# Shaping a minibinder against a viral ribonucleotide reductase

A tyrosine stands out at one end of this site, beside a helical face made largely of alanines. The target is a ribonucleoside-diphosphate reductase from a viral metagenome, possibly a single domain of it, and the binder was a 78-residue miniprotein.

Target: MDALPRERLPHTREGVTRKLCLAGHEAYVTVNAYPDGRVGEMFMTLVGESGTEAQMYANAALQAASIALQYGAPLRSFVEHWRGTHADVCGFTGDTAMPSATGMLDLLAQWLQREWPEQASGASLPPPEREDNDGQSTD

Starting binder: QSAAELFLEALDQLPTVRTKNTKKNKRARQMFKRARKRAKKEGNTPLAIAIQILMRIFGLDDDDDDDDDDAFLLLFLA

All structures and binding effects here were computed and would need experiments to confirm them.

At the start, binder helix 1 lay against the target's Leu4, Ala68, Tyr71, Gly72 and Ala73. Binder helix 3 ran from the target's Tyr71 across Ala64 and Ala60 to Phe78 and His81. Each step mutated the running best binder.

## Step 1

Ala4 to Leu was predicted to weaken binding greatly. The alanine, in helix 1, had rested against the target's Tyr71, and the variant could not be placed reliably. There was probably too little room for leucine beside the ring.

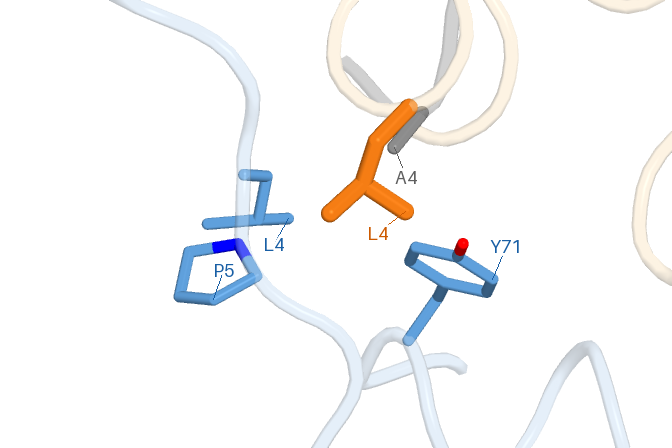
Ala4 to Leu near the target's Leu4, Pro5 and Tyr71, with the old side chain gray, the new one orange and target residues blue. Dashes in these pictures mark polar contacts in a single prediction; some don't hold up in repeat predictions, and the text doesn't count them.

## Step 2

For Leu75 to Glu, the computed verdict was worse binding. Neither side chain at this helix 4 position touched the target consistently, so the contacts did not explain the loss.

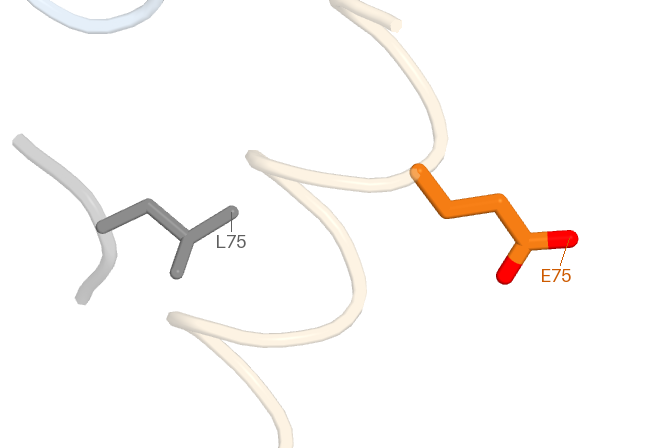
Leu75 to Glu, with no target residue close enough to draw.

## Step 3

After Thr19 to Asp, Leu54 to Ile, Phe72 to Glu and Phe76 to Leu, predicted affinity was about unchanged. Isoleucine kept leucine's contacts from helix 3 to the target's Ala64 and Phe78. The other positions stayed off the interface, and the set was not adopted.

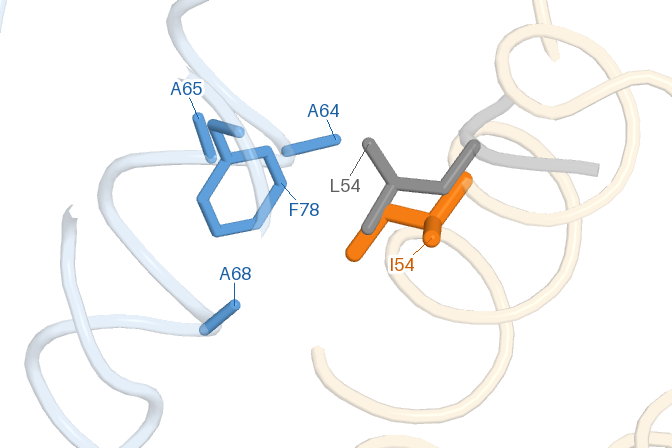
Leu54 to Ile beside the target's Ala64, Ala68 and Phe78.

## Step 4

After Leu54 to Tyr, the binder showed a large loss in modelled affinity. Leucine had fitted between the target's Ala64 and Phe78, whereas tyrosine gave no dependable complex. Its ring and hydroxyl were probably too bulky and polar for that space.

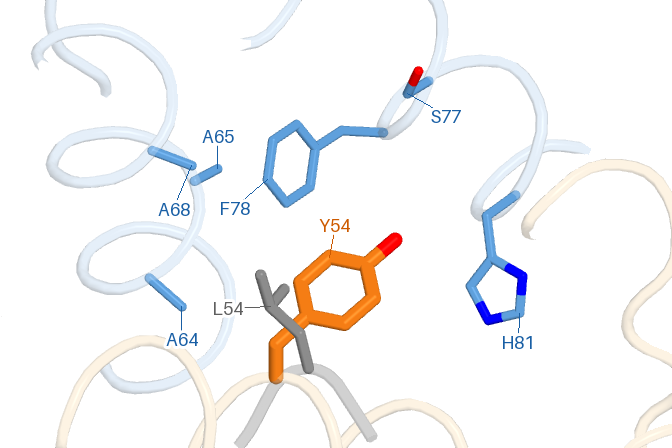
Leu54 to Tyr among the target's Ala64, Phe78 and His81.

## Step 5

Ser2 to Phe, Glu5 to Tyr, Ile53 to Met and Leu75 to Tyr together produced much looser predicted binding. Binder Ser2 had touched the target's Ala3, Glu5 its Leu4, and Ile53 its Ala60 and Ala64. The variant had no convincing placement. Crowding was plausible, but no single mutation could be blamed.

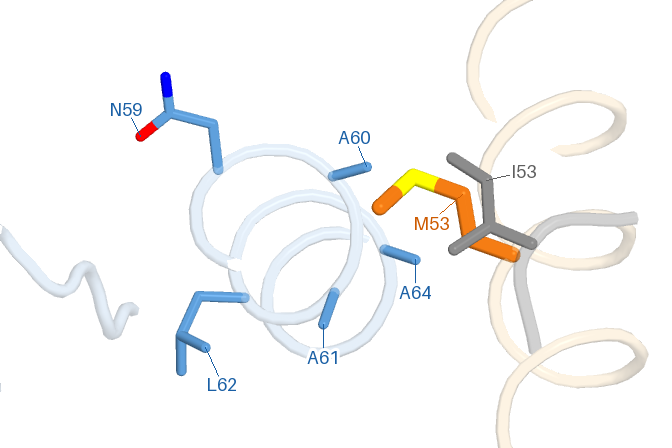
Ile53 to Met near the target's Ala60, Ala61 and Ala64.

## Step 6

Ile57 to Met with Phe76 to Leu was a large predicted improvement and became the running best. Methionine, in helix 3, kept isoleucine's contact with the target's Ala61 and also reached its Trp82, as a longer, flexible side chain can. In helix 4, Leu76 met the target's Met56, where phenylalanine had made no lasting contact.

Phe76 to Leu had brought no contact or overall gain in step 3. That pointed toward methionine, but neither mutation was tested alone.

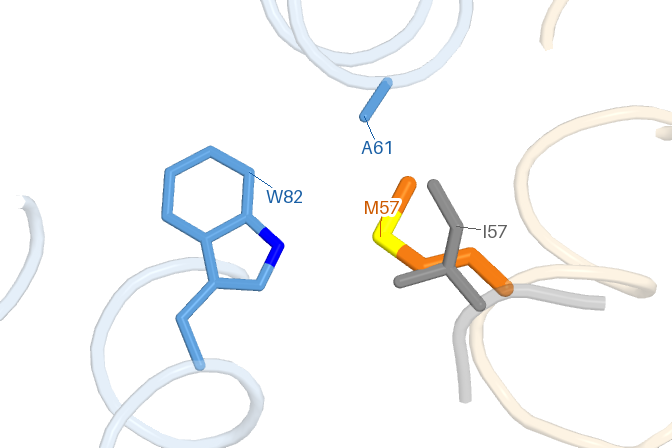
Ile57 to Met beside the target's Ala61 and Trp82.

## Step 7

Leu75 to Glu, on this new background, was predicted to weaken binding. The leucine now lay against the target's Ala60 and Gln63. Glutamate lost those contacts, and the binder shifted. Since it had also hurt in step 2, without such contacts, a wider cause was possible, such as more negative charge just after the binder's long aspartate run.

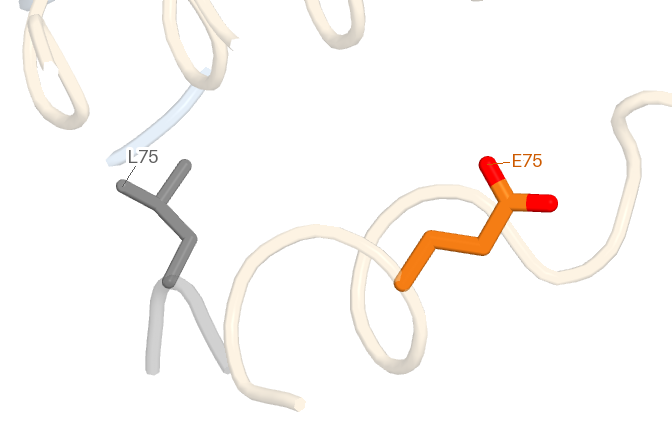
Leu75 to Glu, with no target residue within drawing range.

## Step 8

For Leu54 to Ile alone, the computed verdict was improved binding, and the mutation was kept. Its target partners remained Ala64 and Phe78, suggesting that isoleucine's branching fitted the same space better. In step 3, the accompanying mutations or the absence of binder Met57 may have hidden this benefit.

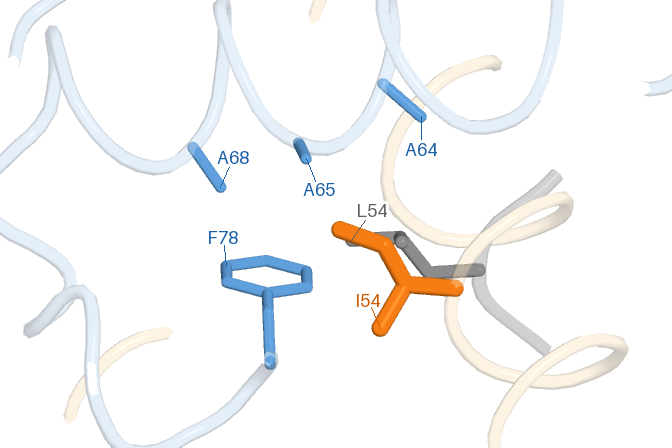
Leu54 to Ile near the target's Ala64, Ala65 and Phe78.

## Step 9

Following Phe7 to Met, Leu11 to Val, Arg18 to Ala and Ile54 to Ser, predicted affinity was sharply reduced. Binder Phe7 had covered the target's Ala68, Leu11 its Ala73, and Ile54 its Ala64 and Phe78. Binder Arg18, in a loop, had leaned on the target's His81 and hydrogen-bonded to its Arg83 backbone. No reliable complex emerged, probably because several supports shrank at once.

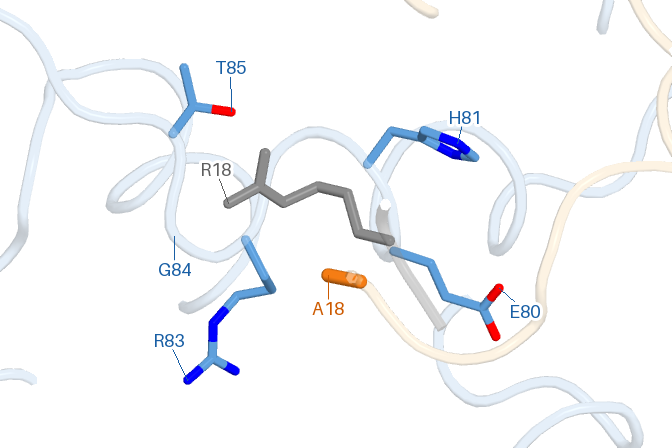
Arg18 to Ala near the target's Glu80, His81 and Arg83.

## Step 10

With Leu8 to Gln and Leu11 to Arg, the binder lost much of its modelled affinity. Both helix 1 leucines had covered the target's Ala73, with Leu8 also on its Gly72, and the variant's position was uncertain. This small nonpolar patch probably offered little to polar side chains.

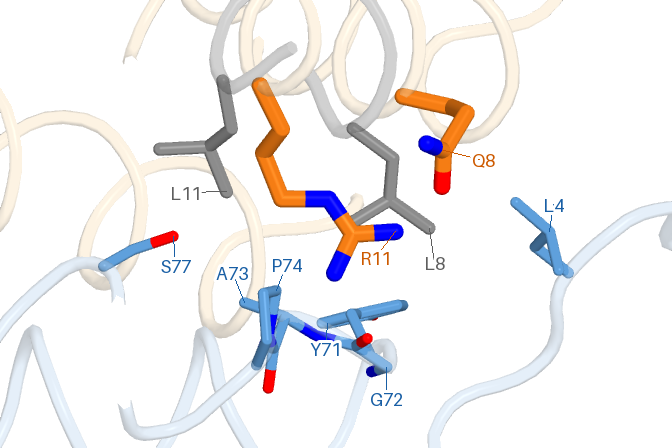
Leu8 to Gln and Leu11 to Arg around the target's Gly72, Ala73 and Pro74.

## Step 11

Lys40 to Arg produced roughly equivalent predicted binding and was not kept. The swap preserved a positive charge in helix 2, off the interface. Binder Arg18 lost its contact with the target's His81, at no evident cost.

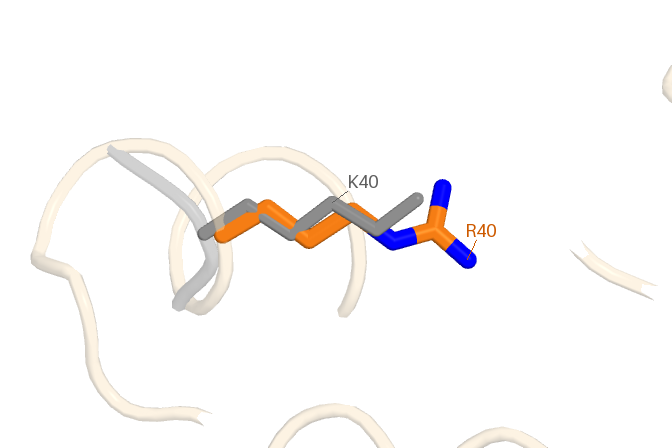
Lys40 to Arg, with no target residue near enough to show.

## Step 12

Ser2 to Gly, Leu8 to Val, Ile54 to Ser and Ala78 to Val were together a large step backward in predicted binding. Binder Ser2 had only grazed the target's Ala3, and Ala78 its Met56 and Asn59. The variant found no dependable placement. The likelier causes, though not isolated, were shortening binder Leu8 over the target's Gly72 and Ala73, and putting serine against its Ala64 and Phe78.

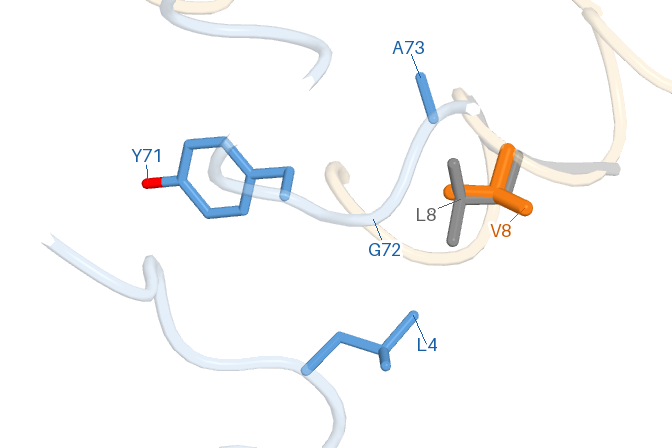
Leu8 to Val near the target's Tyr71, Gly72 and Ala73.

## Step 13

Phe58 to Tyr with Leu75 to Ala was predicted to weaken binding severely. Binder Phe58, in helix 3, had nestled against the target's Phe78 and His81, while Leu75 now touched its Met56. The complex could not be modelled with confidence. A buried hydroxyl, the shortened leucine, or both could have been responsible.

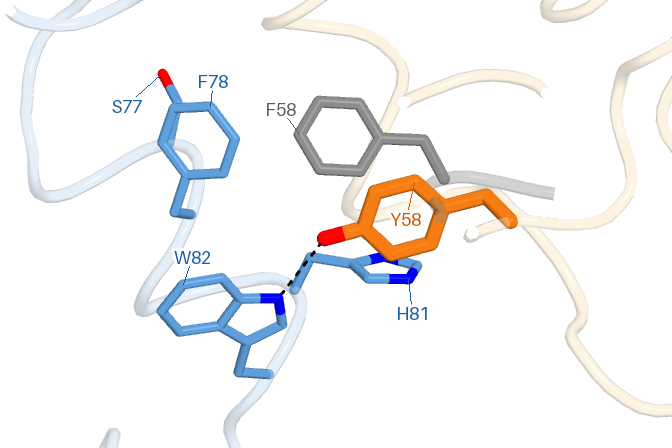
Phe58 to Tyr among the target's Phe78, His81 and Trp82.

## Step 14

For Arg18 to Ser, the computed verdict was far worse binding. Serine kept neither the contact with the target's His81 nor the hydrogen bond to its Arg83 backbone. The binder shifted, and its Glu5 left the target's Leu4. Arginine's reach apparently anchored this loop in this design.

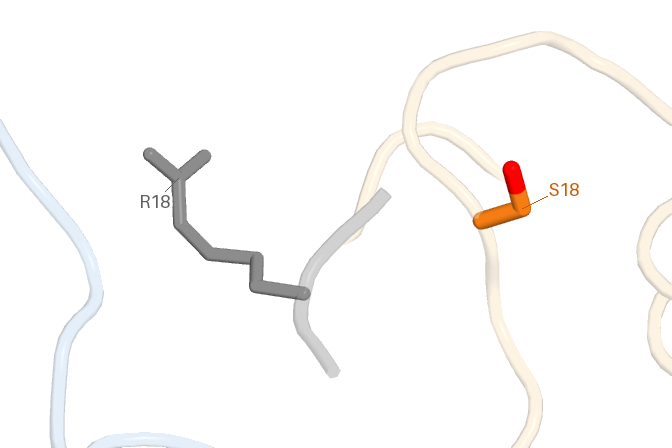
Arg18 to Ser, with no target residue close enough to appear.

## Step 15

After Leu14 to Ala, Val17 to Pro, Pro46 to Asp and Asp61 to Ala, predicted affinity improved, and all four were carried forward. In helix 3, Pro46 had only brushed the target's Arg6 and Ile67, whereas aspartate formed a salt bridge with that arginine. Loop positions 14 and 17 had by then no stable contacts. Now binder Pro17 lay against the target's His81 in place of Arg18, and Ala14 grazed it. Binder position 61 stayed off the interface.

Binder Leu11 also gained the target's Ser77, and Thr16 its Glu80. The salt bridge and the reseated loop were both plausible contributors.

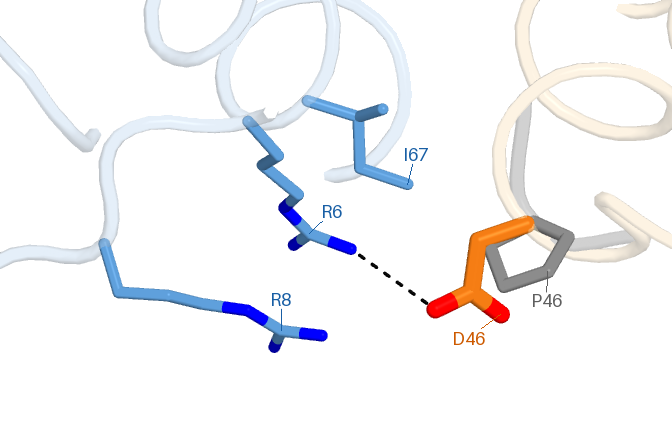
Pro46 to Asp near the target's Arg6, Arg8 and Ile67.

## Step 16

With Arg18 to Gly and Ile49 to Ser, the binder showed near parity in modelled affinity, and the pair was not adopted. Faint contacts from binder Arg18 to the target's Glu80 and Arg83 disappeared, as did Thr16's contact with Glu80. Binder position 49 had no target partner. Arginine probably mattered less than in step 14 because Pro17 now covered the target's His81.

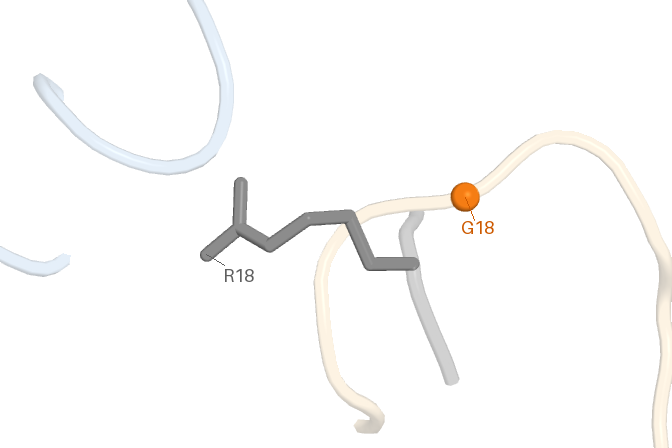
Arg18 to Gly, with no target residue in drawing range.

## Step 17

Thr22 to Lys and Asp70 to Tyr produced about equivalent predicted binding and were not kept. Neither position, in helices 2 and 4 respectively, engaged the target consistently before or after.

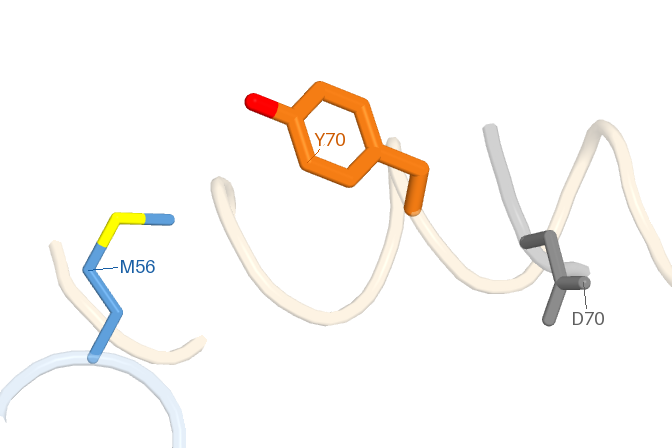
Asp70 to Tyr, with the target's Met56 drawn.

## The resulting design

The best design came from step 15: QSAAELFLEALDQAPTPRTKNTKKNKRARQMFKRARKRAKKEGNTDLAIAIQIIMRMFGLADDDDDDDDDAFLLLLLA

It carried Leu14 to Ala, Val17 to Pro, Pro46 to Asp, Leu54 to Ile, Ile57 to Met, Asp61 to Ala and Phe76 to Leu. It was predicted to bind far better than the start, with a confidently modelled interface.

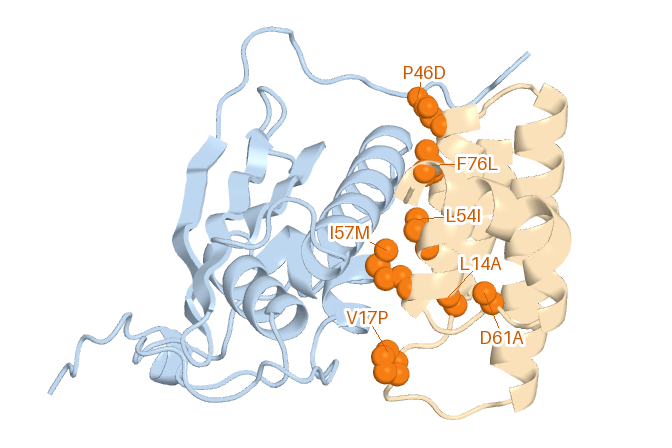
The final complex, with the target pale blue, the binder pale orange and side chains that differ from the start as orange spheres.

## What this target wants

The predictions favored closely fitted nonpolar side chains along binder helix 3. Ala50 and Ile53 covered the target's alanine face, Ile54 met its Ala64 and Phe78, Met57 reached its Trp82, and Phe58 lay against its Phe78 and His81. In helix 1, they favored a small residue at position 4, with Phe7, Leu8 and Leu11 over the target's Ala68, Gly72 and Ala73.

At the edges, the favored design held the target's Tyr71 with Leu47 and a hydrogen bond from Asn44, and paired Asp46 with the target's Arg6. A loop contact with the target's His81 also appeared useful, first through Arg18 and later through Pro17 and a Pro15 backbone hydrogen bond.

The predictions disfavored leucine at binder position 4, tyrosine at 54, glutamate at 75, and shortening Arg18 while it anchored the loop. On evidence from combined mutations only, they also argued against smaller or polar residues at 8, 11 and 54, and against tyrosine at 58.